# Substitutions in a nanobody against a bacterial DUF1918 domain-containing protein

Target sequence: MFAQVGDRIVVDGIHHEGDRRAGVITAVRHADGAPPYEVRWLDDGRKSLIFPGDEAEIEHSSPTGSKV

Starting nanobody (the binder and first reference, numbered sequentially): QVQLQESGGGLVQPGGSLRLSCAASGSISSFASTGWYRQPPGKQREWVATIFKSGKLDYADSVKGRFAISRDNAKNTVYLQMNDLKPEDTAVYYCNAEDMSPGSWGQGTQVTVSS

The predicted pose of the binder on its target:
Amino acid sequence: MFAQVGDRIVVDGIHHEGDRRAGVITAVRHADGAPPYEVRWLDDGRKSLIFPGDEAEIEHSSPTGSKV
Amino acid sequence: QVQLQESGGGLVQPGGSLRLSCAASGSISSFASTGWYRQPPGKQREWVATIFKSGKLDYADSVKGRFAISRDNAKNTVYLQMNDLKPEDTAVYYCNAEDMSPGSWGQGTQVTVSS
């Protein structure tokens, strides 16, 4: 699993929708992007140190079209 | 989709101050979070500070006590007040707004702290 600061993490329930939780990755401690990640959850702003399992998805997010 | 525009960057001496602005084309208060990130030259992007929809504030340890994030909902603008600036604060600063859908980033503003 690989992530960068600014990426989103989404954790879904295995069965049916409804229990999705999204957060933003605010720190990656390993230089190669390996877990764990510091995550600030969008729903409550709490910080967690996360070792994502197979049910977690990283959504890569970065400034589009860096310029000038 | 909301567009974000950063401003307020520039060249300052160590110990100086700058105030960055992130102006949104729509309602900034509807996002779950609005935050600042920075990318120093030749380094990976770092998180700086976030203001959540509730008004909760959070900061990276490296900027606590020196930087302050705030939001003006009437102007759809989020600010980053940067005090006691150090050479290691040199970076392109990006504003980002997030919710349950993929969010928006600004184009960045350069901050240079150099003698």

All structures and changes in binding described here are computed predictions, not measurements.

## 1. E98R and S101D

Combining E98R and S101D in CDR3 sharply decreases predicted affinity. In the reference, Glu98 forms a salt bridge with the target's Arg8 and lies against its Val24 and Leu42, while Ser101 hydrogen-bonds to Arg8 through the backbone. The variant cannot be placed reliably on the target. Charge repulsion between the new arginine and Arg8 is a plausible cause, although Asp101 may contribute.

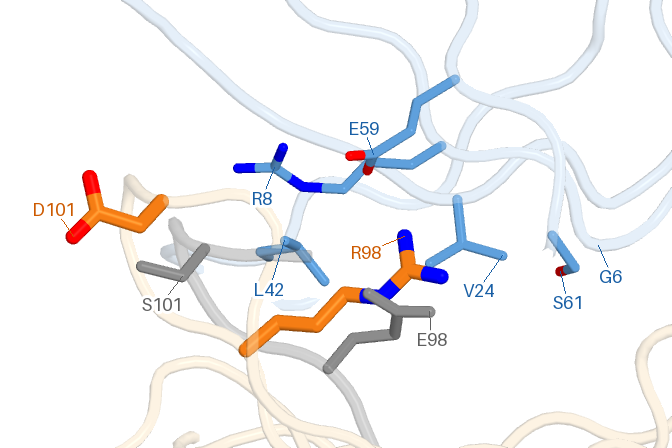
E98R and S101D near target Arg8, Val24 and Leu42, with old side chains gray, new ones orange and target residues blue. Throughout, dashed lines are the polar contacts of just the one model drawn; the text follows the consensus of the predictions, so the two can differ.

## 2. F52W and M100G

The variant carrying F52W and M100G ranks far worse, and its binding position is uncertain. Phe52 in CDR2 normally rests against the target's Arg40 and Gly45, and Met100 in CDR3 covers target Ala22 while making a backbone hydrogen bond to Arg8. Tryptophan may be too bulky for the first site, and glycine offers no side chain to the second.

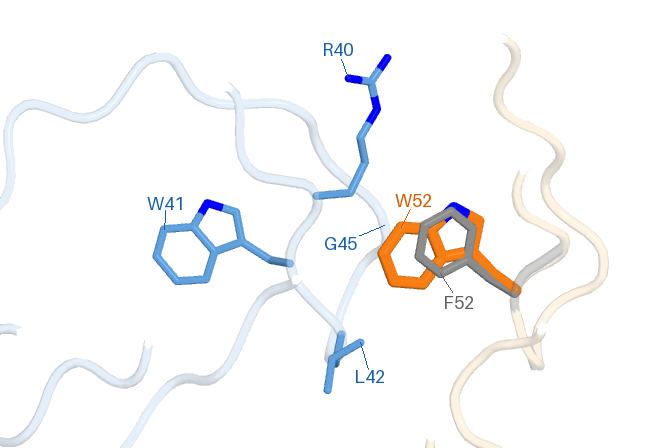
F52W overlaid on the reference pose, beside target Arg40 and Gly45.

## 3. S33R and D99Y

Predicted binding is much weaker with S33R and D99Y, and no dependable complex emerges. Ser33 in CDR1 only grazes the target's Leu42, a nonpolar neighbor that may suit a long, charged arginine poorly. Asp99 bonds to target Arg8 through its backbone, which tyrosine could in principle also do.

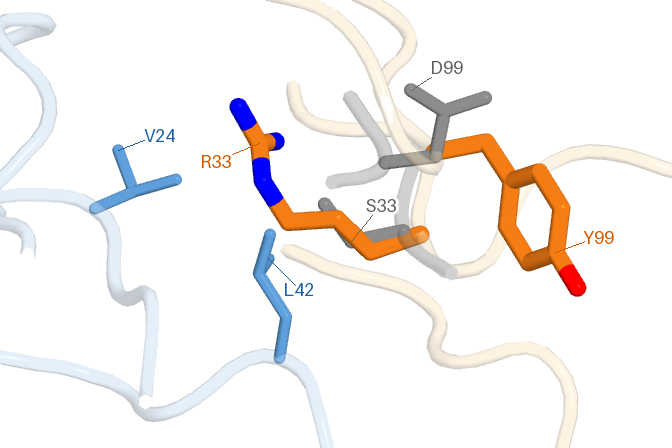
S33R and D99Y overlaid on the reference pose, near target Val24 and Leu42.

## 4. S33K and M100I

Together, S33K and M100I are predicted to be severely damaging. Lysine again puts a positive charge near the target's Leu42, and branched isoleucine may not reach target Ala22 as flexible methionine does. Both explanations are tentative because the variant has no well-defined placement.

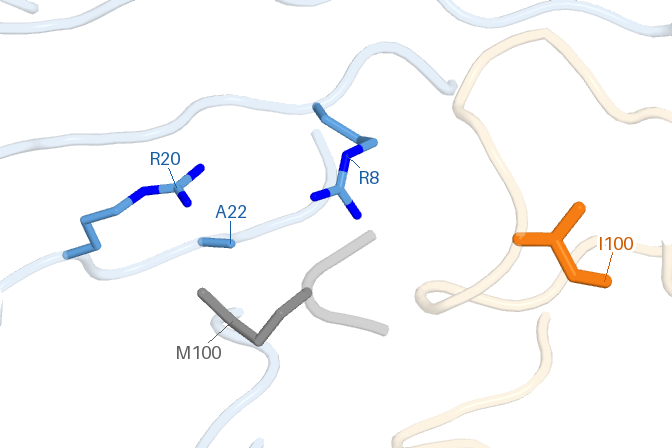
M100I overlaid on the reference pose, with target Arg8, Arg20 and Ala22.

## 5. K56V and S101Y

With K56V and S101Y, the nanobody ranks far below the reference. Lys56 in CDR2 hydrogen-bonds to the backbone of the target's Gly45, which a valine side chain cannot do. Tyrosine adds bulk where Ser101 makes its backbone bond to target Arg8. The modelled complex is too uncertain to show which change matters.

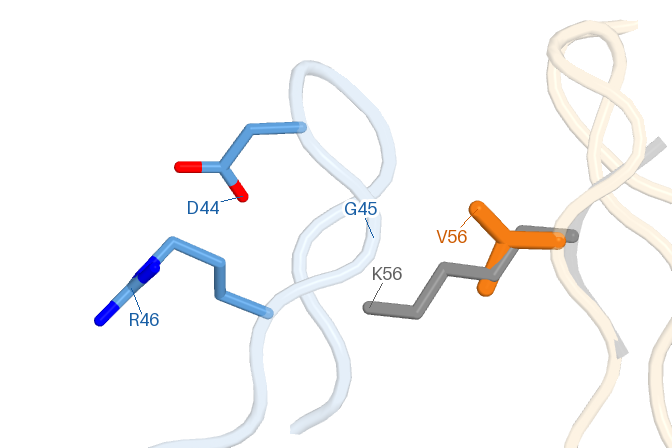
K56V beside target Asp44, Gly45 and Arg46.

## 6. F52Y and D99S

Predicted affinity increases with F52Y and D99S. Tyr52 stays against the target's Gly45 but gives up the contact with Arg40, and Ser99 preserves the backbone bond to target Arg8. Nearby, binder Asp58 now nestles against Arg40, and binder Lys56 gains a hydrogen bond to the backbone of target Asp44. A better-seated CDR2 may explain the gain, though neither substitution is tested alone. This variant becomes the reference.

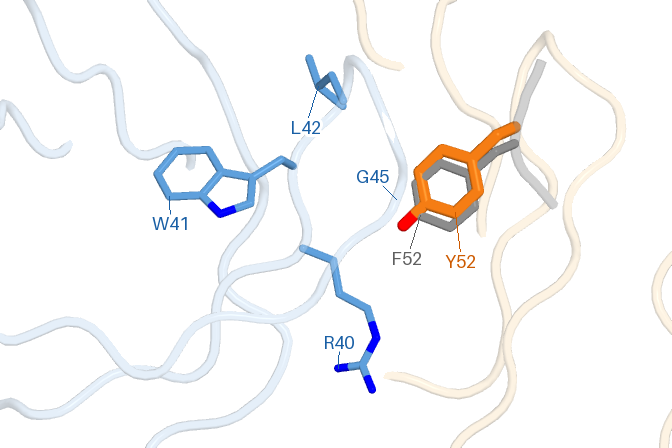
F52Y with target Arg40, Trp41, Leu42 and Gly45.

## 7. Y52F and D58T

Pairing Y52F with D58T makes predicted binding far weaker and leaves the docking unresolved. Phenylalanine was compatible with the target's Gly45 in the starting design, so suspicion falls mainly on Thr58. It is neutral and cannot replace the salt bridge from Asp58 to target Arg40.

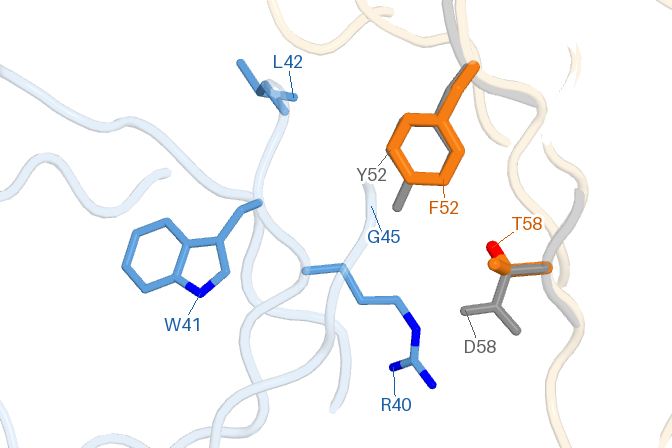
Y52F and D58T overlaid on the reference pose, near target Arg40 and Gly45.

## 8. S101R and P102G

The CDR3 substitutions S101R and P102G are predicted to be advantageous. Both positions only brush the target's Arg8, in the current reference and in the variant, and binder Asp58 loses its close packing with target Arg40 while keeping the salt bridge. The contacts do not explain the gain, although exchanging rigid proline for glycine might let the loop relax. Both substitutions are carried forward.

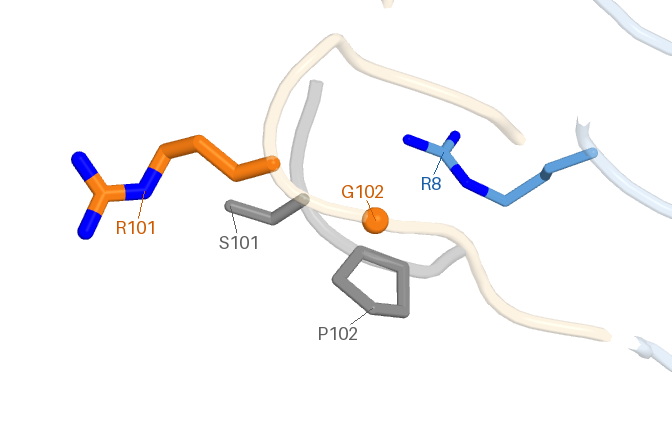
S101R and P102G beside target Arg8.

## 9. E98Y and G102A

Introducing E98Y and G102A decreases predicted affinity. Tyr98 still lies against the target's Arg8, Val24 and Leu42 and adds a hydrogen bond to the Gly6 backbone, but the salt bridge is gone. Binder Met100 shifts from target Arg20 and Ala22 to Leu42, Arg101 gains a backbone bond to Arg8, and Ala102 remains marginal. The new contacts apparently fail to compensate for those lost.

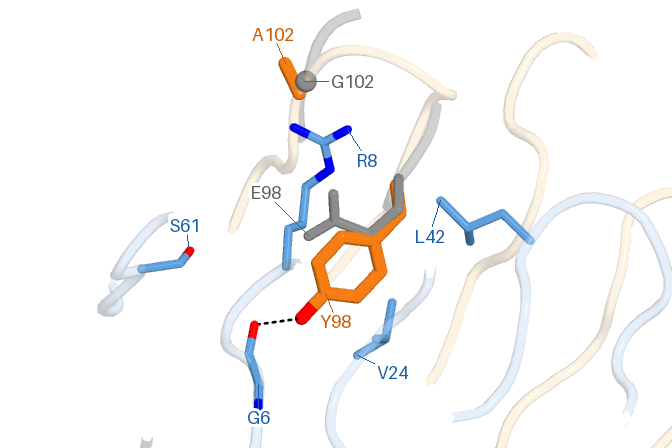
E98Y and G102A with target Gly6, Arg8, Val24 and Leu42.

## 10. S33I and D58S

A variant with S33I and D58S ranks far worse. Ile33 makes a firmer nonpolar contact with the target's Leu42, but Ser58 hardly reaches target Arg40 and forms no salt bridge. Binder Lys56 loses its bonds to the target's Asp44 and Gly45 backbone, although Tyr52 gains one to Gly45, and Glu98 fits less closely against target Arg8. As in variant 7, the result suggests that Asp58 anchors CDR2.

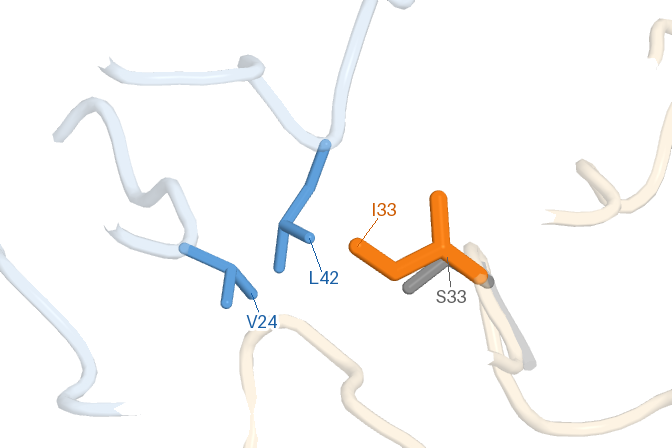
S33I near target Val24 and Leu42.

## 11. T34L and S104Q

Predicted binding is stronger with T34L in CDR1 and S104Q in CDR3. Neither position touches the target consistently, before or after. Binder Tyr37 even loses contact with target Gly6, and Lys56 its bond to target Asp44. Any benefit is presumably indirect, perhaps through the nanobody's own fold. The variant becomes the new reference.

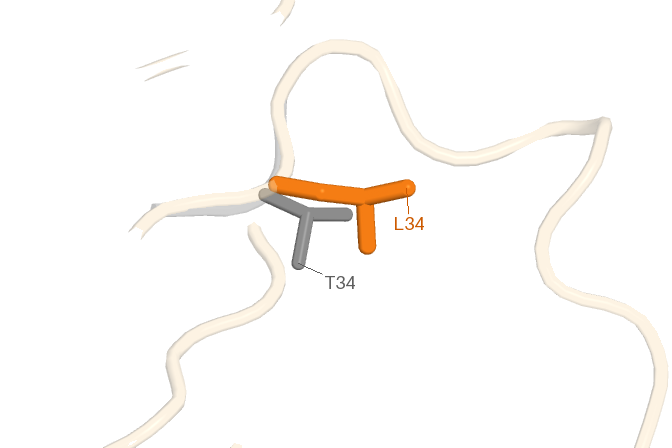
T34L, with no target residue close enough to be drawn.

## 12. Y52Q and E98D

Y52Q with E98D is predicted to be highly damaging, and the variant finds no reliable orientation. Glutamine removes the flat ring that lies on the target's Gly45. Aspartate keeps the charge of Glu98 but is one carbon shorter, so it may struggle to reach target Arg8 while covering Val24 and Leu42.

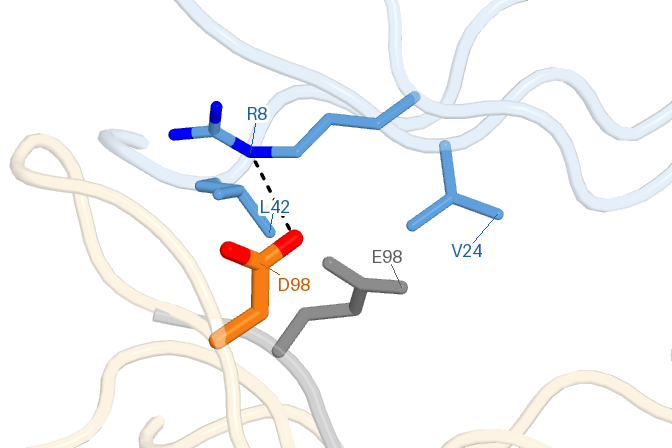
E98D with target Arg8, Val24 and Leu42.

## 13. E98K and M100E

Predicted affinity falls steeply with E98K and M100E. Lys98 keeps contact with the target's Val24 and Leu42 and bonds to the Gly6 backbone, but no longer pairs with Arg8. Glu100 retains its backbone bond to Arg8 yet leaves target Arg20 and Ala22, and binder Ser99 loses its own bond to Arg8. Gains elsewhere, including the return of the bond from Lys56 to target Asp44, do not offset this. An acid at position 100 seems unable to stand in for one at 98.

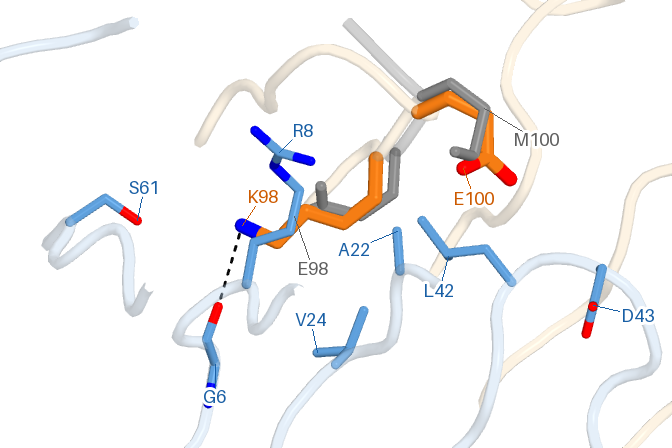
E98K and M100E with target Gly6, Arg8, Ala22, Val24 and Leu42.

## 14. S99A and G102R

The combination of S99A and G102R ranks much worse. Ala99 maintains the backbone bond to the target's Arg8, which Arg102 only skims, and framework Arg45 loses contact with target Pro63. These small differences do not account for so large a decline. Crowding positive charge near Arg8 or losing glycine's flexibility may play a part.

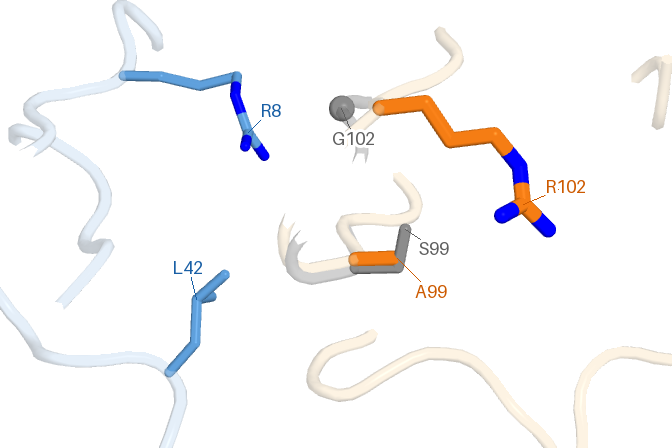
S99A and G102R near target Arg8 and Leu42.

## 15. Y52N and K56S

Y52N and K56S together greatly weaken predicted binding. Asn52 makes only glancing contact with the target's Arg40 and Gly45, and Ser56 loses the hydrogen bond to Gly45. Binder Thr50 now meets Arg40 and Asp58 gains a salt bridge to target Lys47, while framework Trp47 and Arg45 release target Arg40 and Pro63, respectively. The shorter side chains appear unable to hold CDR2 in place.

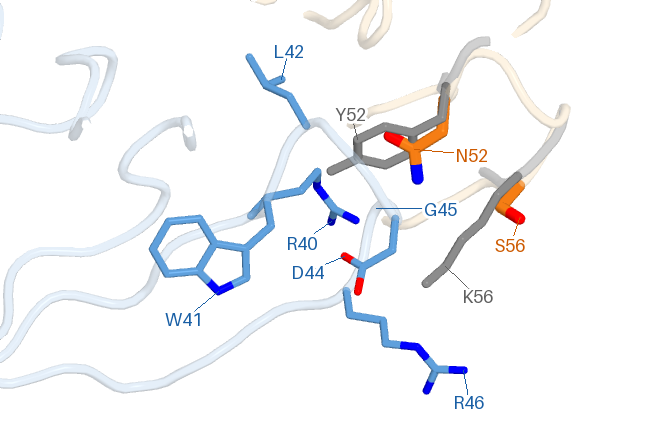
Y52N and K56S with target Arg40, Asp44, Gly45 and Arg46.

## 16. K56R and E98L

With K56R and E98L, predicted affinity decreases greatly and the binding mode becomes uncertain. Arginine could still donate a hydrogen bond to the target's Gly45, though with different geometry. Leucine might suit target Val24 and Leu42 but cannot form a salt bridge with Arg8, which makes it the likelier cause.

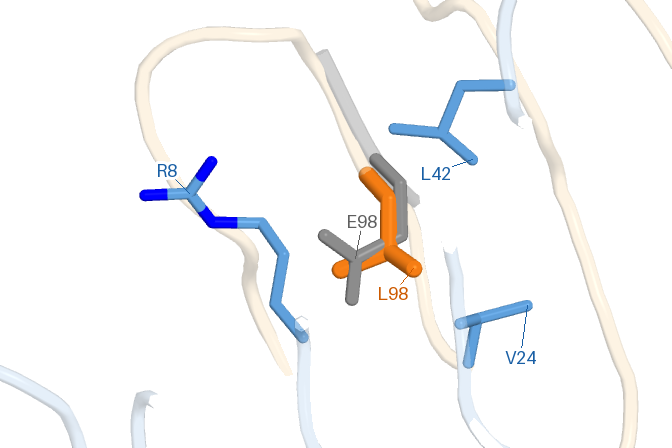
E98L with target Arg8, Val24 and Leu42.

## 17. S33T and S99Y

The variant with S33T and S99Y ranks below the reference. Thr33 and Met100 settle against the target's Leu42 as binder Ala32 leaves it, and Tyr99 keeps the backbone bond to target Arg8. Framework Tyr37 regains target Gly6, while Arg45 loses target Pro63. These exchanges give no clear reason for the decline. Tyr99 does fit into a defined complex here, hinting that Arg33 was the greater problem in variant 3, although the backgrounds differ.

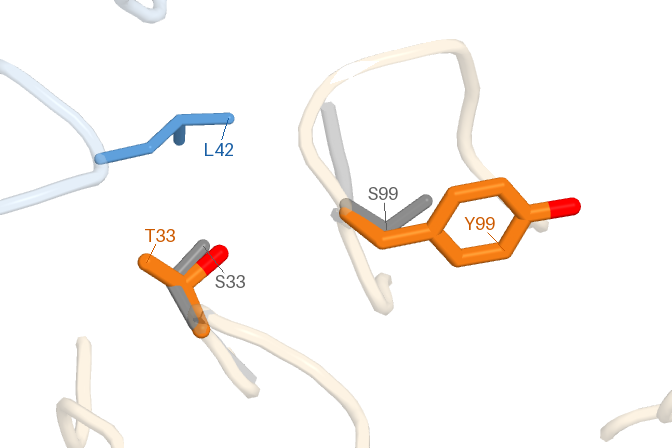
S33T and S99Y near target Leu42.

## The final design and what the target favors

Variant 11 is the best overall. It carries T34L, F52Y, D99S, S101R, P102G and S104Q, ranks far better than the starting nanobody, and has a confidently predicted interface.

Final sequence: QVQLQESGGGLVQPGGSLRLSCAASGSISSFASLGWYRQPPGKQREWVATIYKSGKLDYADSVKGRFAISRDNAKNTVYLQMNDLKPEDTAVYYCNAESMRGGQWGQGTQVTVSS

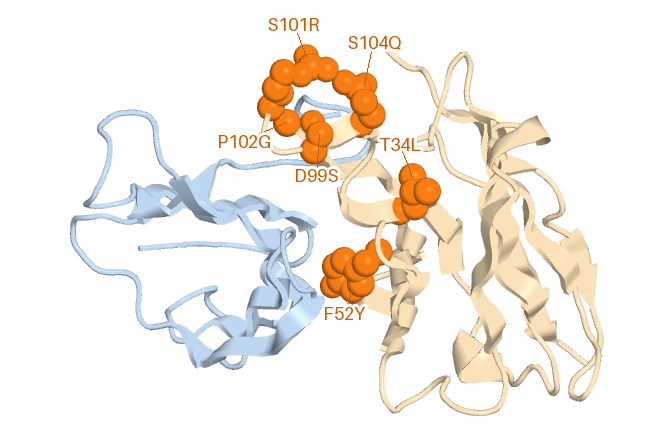
The final complex, with the target pale blue, the binder pale orange and side chains that differ from the start as orange spheres.

The predictions favor acidic partners for the target's strand residues Arg8 and Arg40. Binder Glu98 pairs with Arg8 and is long enough to lie across Val24 and Leu42 as well, while Asp58 pairs with Arg40. Every variant replacing either ranks worse, though always in company with another substitution.

Around the target's Gly45, the preferred arrangement is a tyrosine ring at binder position 52 and Lys56 as a hydrogen-bond donor. In CDR3, positions 99 and 100 hold Arg8 through the backbone, with serine favored at 99 and a flexible, nonpolar methionine at 100 to cover target Arg20 and Ala22. Arg101 with Gly102, and Leu34 with Gln104, are favored as pairs despite little or no direct contact.

The framework supplies much of the remaining interface. Binder Tyr37, Arg45, Tyr94 and Trp105 engage the target's Val5, Gly6 and Ser61–Pro63 loop, Trp47 rests against target Thr26 and Arg40, and Gln44 bonds to the backbone of target Ala31. These largely aromatic binder positions are never varied, so their preferences remain untested.

The predictions argue against removing either acid, shortening Lys56, replacing Met100, losing the ring at 52, or enlarging Ser33 or Gly102. Extra contact with the target's Leu42 brings no net predicted benefit in these variants, and keeping both salt bridges appears to matter more.